The target is a bacterial transmembrane anchor protein.

Target sequence: MKSDEVTVTLKPGEASEIKLEMLDKATVSYEWATDGVPVNHDTHGEPYNGPKGYYHSYSKAKQVKGDKGEFTAIFDGTHGWFWRNRSNRDVTITLKTKGEYLSVKRVI

Starting antibody Fv, numbered sequentially along each chain: VH: QVQLVESGGGVVQPGRSLRLSCAASGFTFSEDSMHWVRQAPGKGLEWVAIIISYGGFTYYADSVKGRFTISRDNSKNTLHLQMNSLRAEDTAIYYCARRAPPTSSSGGSKYNEVWGQGTTVTVSS VL: QSVLTQPPSVSEAPRQRVTISCSGSSSNIGFLLVNWYQQFPGKAPKLLIYYDDRRPSGVSDRFSGSKSGTSASLAISGLQSEDEAYYYCAAFDLSRRIMVFGGGTKLTVL

Structure prediction before any mutation:
């Protein structure tokens, strides 16, 4: 059982991704919020040994300032949050995670 | 409109079996997690069984493990609960419930949870 | 004996505020999200609060949820006679691998 808080800053047009290493059936809760600037997001998973380009989306939205939820991993893999800043301002995102994961990876 | 209708309840003797059904309409059945929840007369709520749509995982309360089986038939939009080796303590109203994940396609769909009206199971000798 | 502990009953006068507590553990409330349900006699439960503090469409802002550590709380302000019901907390439990309910709290409006 782990708990983490991660902060990411995106310039206009930038995207970033934070991933958790999770085994199949592991469960996590999360909450993230921006500093008031909306972003596009996709909460998704990629299996360690799956087809190239395959992923599963747990939740996604455009032009939102935060999201809160809970998901159960459907395979061994990396499961996390993709954000893209389509605005003309910098945005800072704070992500909090709690649950059954092995590690946190930042993907640039 | 989302609707869930349970059926298959009745009066049975201990040790017998019943199969409950939950007919679903108004949503994409294969993408939702489905649940069975029961309530014994004058008592609180108890989660009985869960089937998670996107993983196919099934979970059971300890009180029913090995006796009850949750299943779904996506072609008929039907959820089932096979109840074997019934006991007096299984007497309850059985509800099916849908728990949809939040959706956020361009309209900003929100977290939704829908319950049926329940079907009554009485186990008595 | 339920996994989540709630008081069996609470009561308060109209237009006042009441809170209903829900005590759990790190295997449920501490790491995972809390839902609250309202149930009138003879009716199916209704989702009142999800993900600790979020309200579904159509639920009055008189209802609010909060969480601290392994405990959650439902607050109801501006009490009305229509609020008399049973209230249940629920959360996924990691050790049992299923959602668990509290024992339920009967609210009486005096």
């Amino acid at each position: 059982m782990k708990s983490d808080e991660v902060t990411v800053t995106l310039k206009p047009g930038e995207a970033s991704e934070i991933k958790l290493e999770m085994l199949d059936k592991a469960t996590v809760s999360y909450e993230w919020a921006t500093d008031g600037v909306p972003v596009n997001h996709d909460t998704h998973g990629e299996p360690y040994n799956g087809p190239k380009g395959y992923y599963h989306s747990y939740s996604k939205a455009k032009q939102v300032k935060g999201d809160k939820g809970e998901f159960t991993a459907i395979f061994d893999g990396t499961h996390g949050w993709f954000w893209r800043n389509r605005s003309n301002r910098d945005v800072t995102i704070t992500l909090k995670t709690k649950g059954e994961y092995l590690s946190v990876k930042r993907v640039i | 409109q989302v609707q869930l209708v349970e059926s298959g309840g009745g009066v049975v003797q201990p040790g017998r079996s019943l199969r409950l059904s939950c007919a679903a309409s108004g949503f994409t059945f294969s993408e939702d997690s489905m649940h069975w929840v029961r309530q014994a007369p004058g008592k609180g709520l108890e989660w009985v069984a869960i089937i998670i749509s996107y993983g196919g995982f099934t979970y059971y309360a300890d009180s029913v493990k090995g006796r009850f089986t949750i299943s779904r038939d996506n072609s008929k939009n039907t959820l089932h609960l096979q109840m074997n080796s019934l006991r007096a303590e299984d007497t309850a109203i059985y509800y099916c419930a849908r728990r949809a994940p939040p959706t956020s396609s361009s309209g900003g769909s929100k977290y939704n949870e829908v319950w049926g009206q329940g079907t009554t199971v009485t186990v008595s000798s | 004996q339920s996994v989540l502990t709630q008081p069996p009953s609470v009561s308060e006068a109209p237009r006042q505020r009441v809170t209903i507590s829900c005590s759990g553990s790190s295997s449920n409330i501490g790491f995972l999200l809390v839902n609250w349900y309202q149930q009138f006699p003879g009716k199916a439960p209704k989702l009142l609060i999800y993900y600790d503090d979020r309200r579904p469409s159509g639920v009055s802002d008189r209802f609010s949820g909060s969480k601290s550590g392994t405990s959650a709380s439902l607050a109801i302000s501006g009490l009305q006679s229509e609020d008399e019901a049973y209230y249940y907390c629920a959360a996924f439990d990691l050790s049992r691998r299923i959602m668990v309910f509290g024992g339920g709290t009967k609210l009486t409006v005096l």

All structures and binding effects here are computed predictions; none come from measurements.

## Round 1: CDR-H3

Problem: Is the heavy-chain Thr103Gly + Ser106Gly variant predicted to bind more tightly than the starting template?

Solution: No, predicted binding is essentially unchanged. Neither original residue holds a steady contact with the target. Gly103 forms a backbone hydrogen bond with target Lys60, while Gly106 stays unengaged. Glycine lets a loop bend more freely, but that brings no evident benefit here, and the template stays.

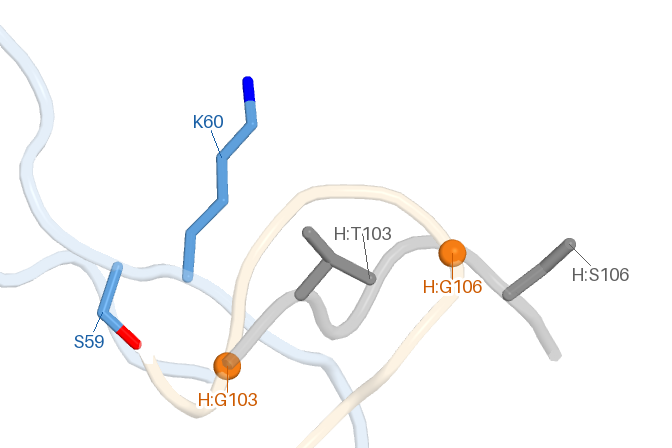
Heavy-chain Thr103Gly + Ser106Gly near target Ser59 and Lys60, with old side chains gray, new ones orange and target residues blue. Each close-up shows one of several predicted models, with close polar atoms joined by dashes; only those that persist from model to model count as bonds in the text.

## Round 2: CDR-H3 and CDR-L3

Problem: Does heavy-chain Thr103Gly + Ser106Gly, together with light-chain Phe92Arg, reduce predicted binding?

Solution: No, it increases it. Phe92 only grazes target Thr27 and Glu70, whereas Arg92 hydrogen-bonds to target Thr72. The glycines touch the target lightly, but their loop engages: heavy-chain Arg99 forms a salt bridge with target Glu70, and Pro102 and Ser104 make backbone hydrogen bonds to target Glu70 and Asp67, respectively.

Comparison with round 1 points to the arginine, whose positive charge plausibly suits the neighborhood of Glu70, though it may need the glycines. All three mutations enter the template.

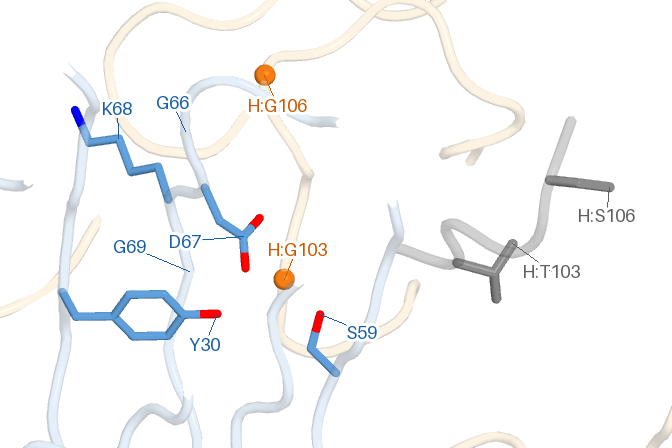
Heavy-chain Thr103Gly + Ser106Gly near target Ser59, Gly66, Asp67 and Lys68, with the old binder laid onto the new pose.

## Round 3: CDR-L3

Problem: Is the light-chain Met99Leu variant predicted to be a poorer binder than the template?

Solution: No, an equivalent one. Neither hydrophobic side chain makes steady contact with the target. Elsewhere, heavy-chain Ser105 settles against target Val64 and Asp67, without apparent gain. Met99 stays.

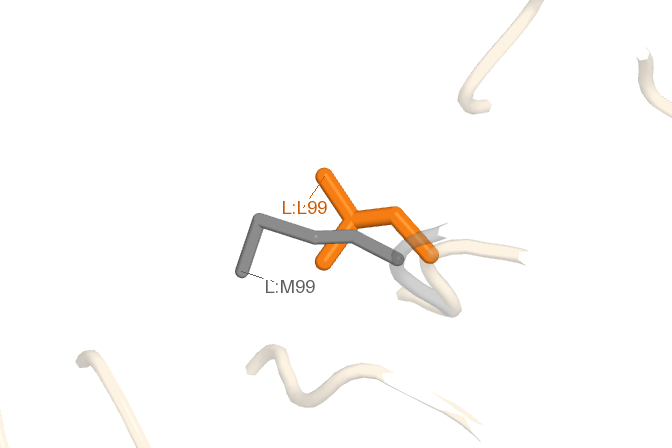
Light-chain Met99Leu, with no target residue close enough to draw.

## Round 4: CDR-H3

Problem: True or false: with heavy-chain Ser105Gln, the binder is no longer predicted to bind as well as the template.

Solution: True, it is expected to bind less well. Gln105 keeps serine's backbone hydrogen bond to target Asp67 and adds packing against Val64, Gly66 and Asp67. These contacts do not explain the loss, though a longer, more flexible side chain may cost more to hold in place. Ser105 stays.

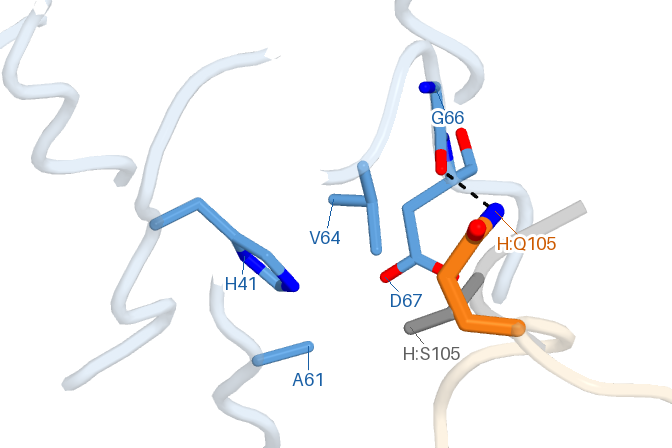
Heavy-chain Ser105Gln beside target His41, Val64, Gly66 and Asp67.

## Round 5: CDR-L3

Problem: Is the light-chain Arg92His variant predicted to bind more tightly than the template?

Solution: No; predicted binding is weaker. His92 rests against target Thr27 instead of hydrogen-bonding to Thr72, and heavy-chain Pro102 loses its backbone bond with target Glu70. Histidine is shorter and mostly neutral, so it probably lacks arginine's reach and attraction to that glutamate. Arg92 stays.

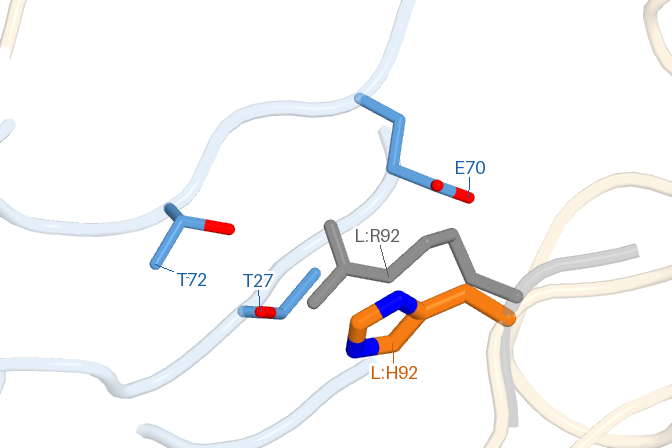
Light-chain Arg92His near target Thr27, Glu70 and Thr72.

## Round 6: CDR-H1 and CDR-H3

Problem: Does heavy-chain Asp32Tyr + Gly107Thr reduce predicted binding?

Solution: No, it increases it. Neither position steadily contacts the target, before or after, yet nearby contacts shift. Heavy-chain Pro102 trades its backbone bond with target Glu70 for one with Ser59, and heavy-chain Ser105 packs against target Val64 and Asp67. Meanwhile, heavy-chain Arg99 loses its salt bridge to target Glu70, and heavy-chain Tyr54 its packing on target Ile74.

The benefit may come from reshaping CDR-H3, but neither mutation can be credited separately. Both join the template.

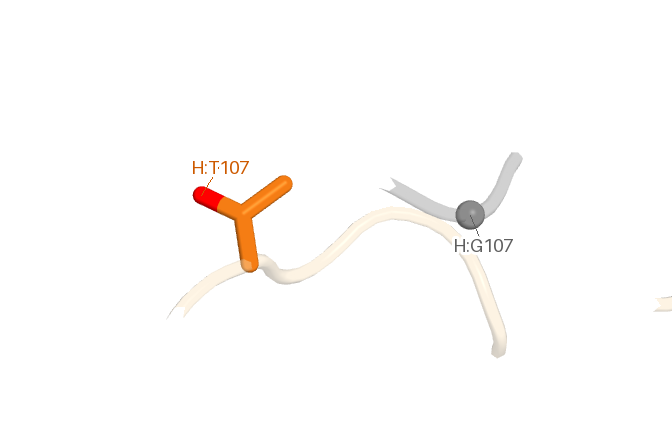
Heavy-chain Gly107Thr, with the old binder laid onto the new pose and no target residue close enough to draw.

## Round 7: CDR-L1 and CDR-L2

Problem: Is the light-chain Leu33Tyr + Asp52Tyr variant predicted to be a poorer binder than the template?

Solution: Yes, a far poorer one. In the template, Leu33 lies against target Ser29, Lys68, Gly69 and Glu70, with a backbone hydrogen bond to Glu70, and Asp52 forms a salt bridge with Lys68. The variant adopts a different pose, with Tyr33 against target Leu23 and Tyr52 without a steady partner. Added bulk, lost charge or both could be responsible. Neither mutation is kept.

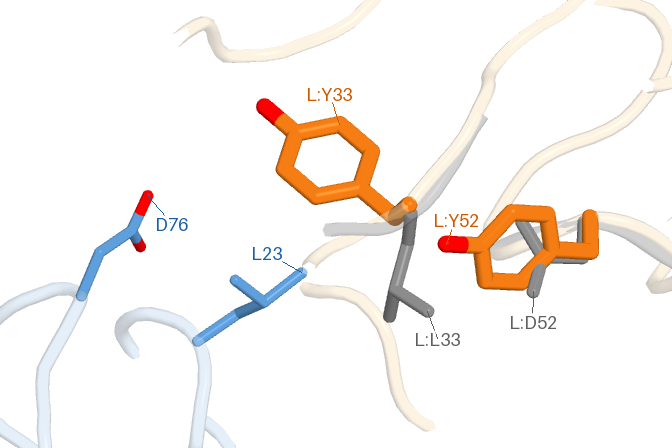
Light-chain Leu33Tyr + Asp52Tyr with target Leu23 and Asp76, the old binder laid onto the new pose.

## Round 8: CDR-H2 and CDR-L3

Problem: True or false: heavy-chain Ser53Arg with light-chain Arg92Glu leaves predicted binding below the template's.

Solution: True, and by a large margin. Ser53 brushes target Ile74, while Arg53 only skims target Ser57 and Tyr58. Glu92 gives up the hydrogen bond to target Thr72 and brings a negative charge close to target Glu70. Repulsion is a likely contributor, although Arg53 may share the blame. The template stays.

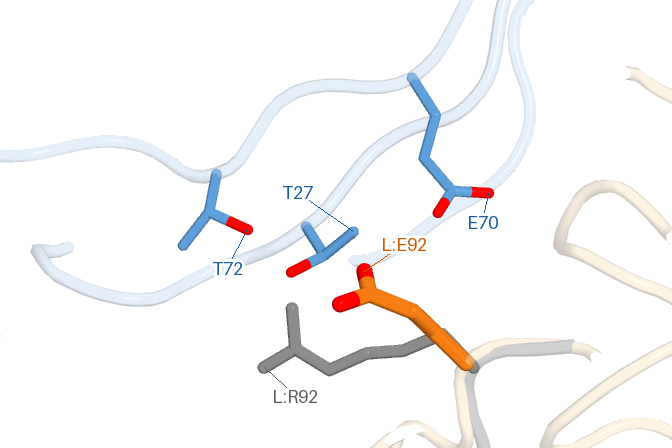
Light-chain Arg92Glu near target Thr27, Glu70 and Thr72.

## Round 9: CDR-H2

Problem: Is the heavy-chain Ile52Glu variant predicted to bind more tightly than the template?

Solution: Yes, it binds more tightly in the model. Ile52 has only a glancing contact with target Ile74, and Glu52 has no steady one. Light-chain Asp52 also stops packing against target Lys68, and light-chain Arg92 loses its hydrogen bond to target Thr72. The contacts leave the gain unexplained, but suggest that the Thr72 bond is dispensable. Glu52 enters the template.

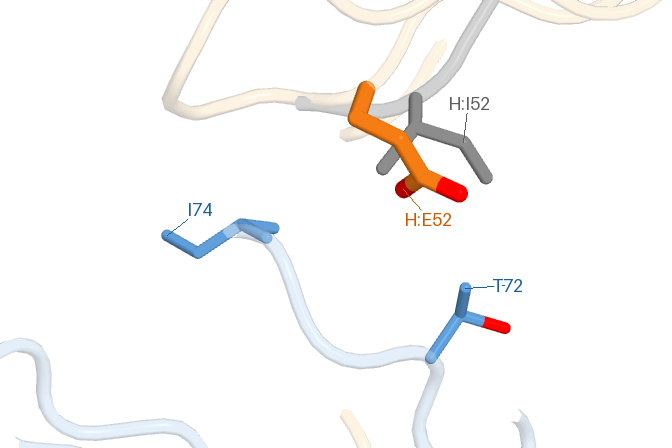
Heavy-chain Ile52Glu near target Thr72 and Ile74.

## Round 10: CDR-H3

Problem: Does heavy-chain Ser104Phe reduce predicted binding?

Solution: Yes, it reduces it. Ser104 hydrogen-bonds through its backbone to target Asp67, and through both backbone and hydroxyl to the backbone of target Lys68. Phe104 retains the Asp67 bond but leaves Lys68 to rest against target Ala61. Heavy-chain Ser105 also loses its side-chain bond to Asp67, and heavy-chain Phe57 its packing on target Asp24.

Extra packing by light-chain Phe31 on target Lys2 and Gly99 apparently cannot compensate. A small polar residue seems to fit this exposed stretch of backbone better, and Ser104 stays.

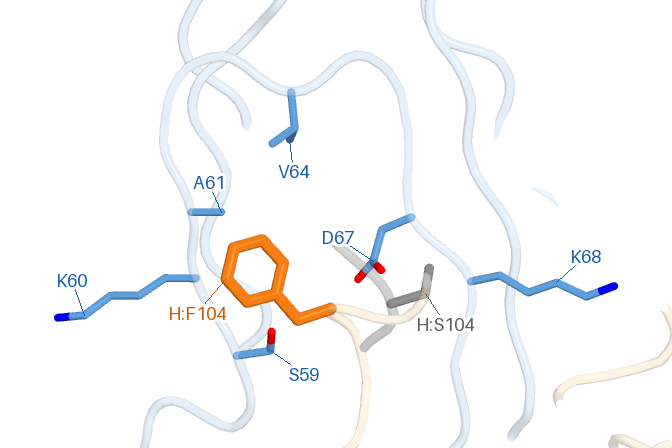
Heavy-chain Ser104Phe near target Ala61, Asp67 and Lys68.

## Round 11: CDR-H3 and CDR-L3

Problem: Is the variant with heavy-chain Gly103Thr and light-chain Arg92Phe + Leu94Ser predicted to be a poorer binder than the template?

Solution: Yes, much poorer. Thr103 hydrogen-bonds to target Asp67 where glycine only grazed the surface. Phe92 leans on target Thr27, removing the positive charge near Glu70. Ser94 exchanges leucine's packing on target Met1 and Glu100 for a hydrogen bond to Glu100.

Heavy-chain Pro102 also loses its hold on target Ser59 and Phe71. The new hydrogen bonds seem not to repay these losses, though no single mutation can be blamed. None is kept.

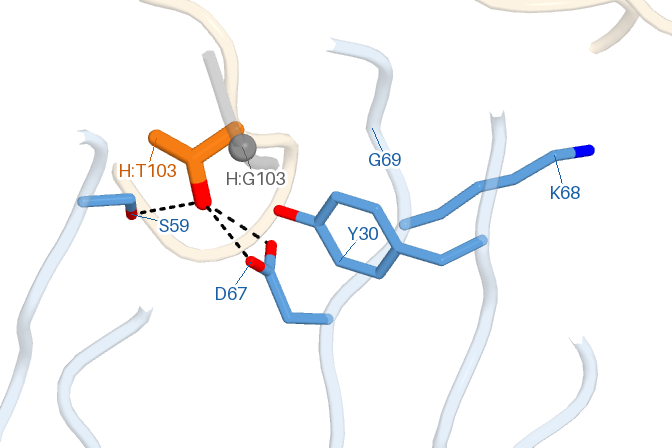
Heavy-chain Gly103Thr near target Tyr30, Ser59, Asp67, Lys68 and Gly69.

## Round 12: CDR-L2

Problem: True or false: with light-chain Arg54Lys, predicted binding falls below the template's.

Solution: False; it is expected to bind about as well. Lys54 still packs against target Lys68 but lacks arginine's salt bridge to target Glu31. That bridge may contribute little while the positive charge remains. Arg54 stays.

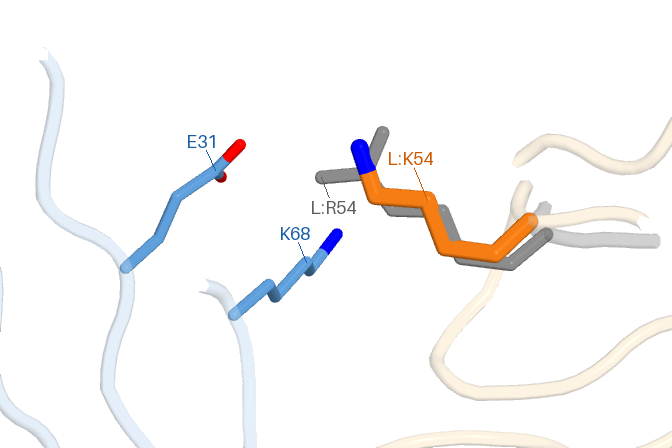
Light-chain Arg54Lys beside target Glu31 and Lys68.

## Round 13: CDR-L1

Problem: Is the light-chain Leu32Met variant predicted to bind more tightly than the template?

Solution: No, predicted binding is essentially unchanged. Met32 preserves leucine's packing on target Thr27 and Glu70 and also reaches Ser29. Light-chain Arg92 gains a salt bridge with target Glu70, while heavy-chain Pro102 loses its bond to target Ser59. Either hydrophobic side chain appears adequate, and Leu32 stays.

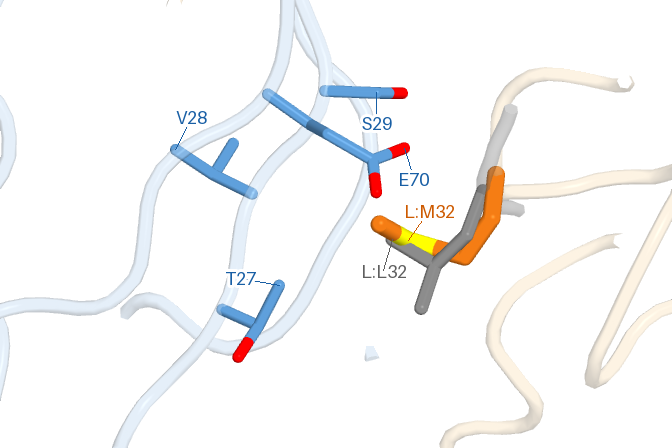
Light-chain Leu32Met near target Thr27, Ser29 and Glu70.

## Round 14: CDR-H2

Problem: Does heavy-chain Phe57Met reduce predicted binding?

Solution: No, predicted binding holds. Met57 lets go of target Asp24 but still covers Lys25 and Ile74, suggesting that hydrophobic coverage matters more than an aromatic ring. Phe57 stays.

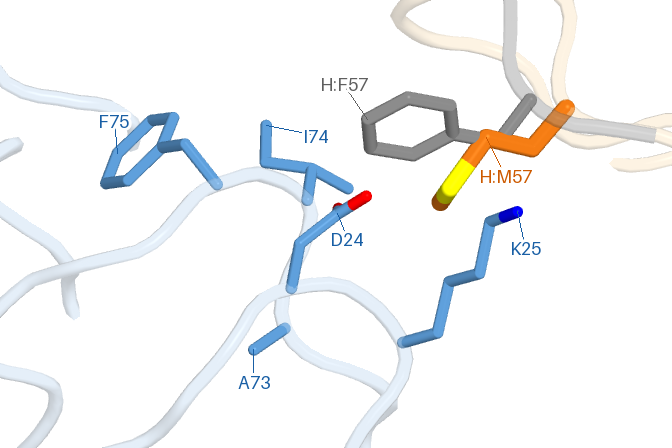
Heavy-chain Phe57Met near target Asp24, Lys25 and Ile74.

## What the predictions favor

The best design is the round 9 template, predicted to bind far better than the start, with a confidently modelled interface. It carries heavy-chain Asp32Tyr + Ile52Glu + Thr103Gly + Ser106Gly + Gly107Thr and light-chain Phe92Arg.

Final sequence: VH: QVQLVESGGGVVQPGRSLRLSCAASGFTFSEYSMHWVRQAPGKGLEWVAIIESYGGFTYYADSVKGRFTISRDNSKNTLHLQMNSLRAEDTAIYYCARRAPPGSSGTGSKYNEVWGQGTTVTVSS VL: QSVLTQPPSVSEAPRQRVTISCSGSSSNIGFLLVNWYQQFPGKAPKLLIYYDDRRPSGVSDRFSGSKSGTSASLAISGLQSEDEAYYYCAARDLSRRIMVFGGGTKLTVL

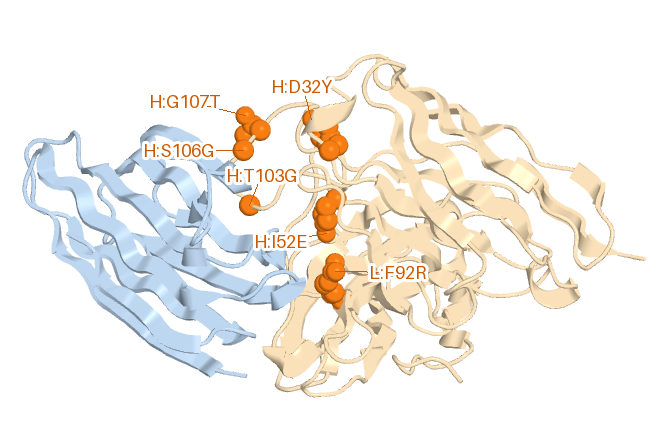
The final complex, target pale blue and binder pale orange, with side chains that differ from the start as orange spheres.

The predictions favor a binder centered on the target strand from Asp67 to Glu70. Small polar residues at heavy-chain 104 and 105 hydrogen-bond to that strand, while heavy-chain Pro102 packs against target Tyr58 and Phe71. Light-chain Asp52 and Asp53 pair with target Lys68, light-chain Leu33 lies along the strand, and arginine at light-chain 92 is preferred near target Glu70.

Around this center, hydrophobic side chains cover the target: light-chain 32 at Thr27, light-chain 31 and 94 at Met1, and heavy-chain 57 at Lys25 and Ile74. Methionine serves at 32 or 57. Heavy-chain Glu52, and Tyr32 with Thr107, are favored without steady target contacts.

The predictions argue against larger side chains at heavy-chain 104 or 105, tyrosines at light-chain 33 and 52 together, and losing or reversing the positive charge at light-chain 92.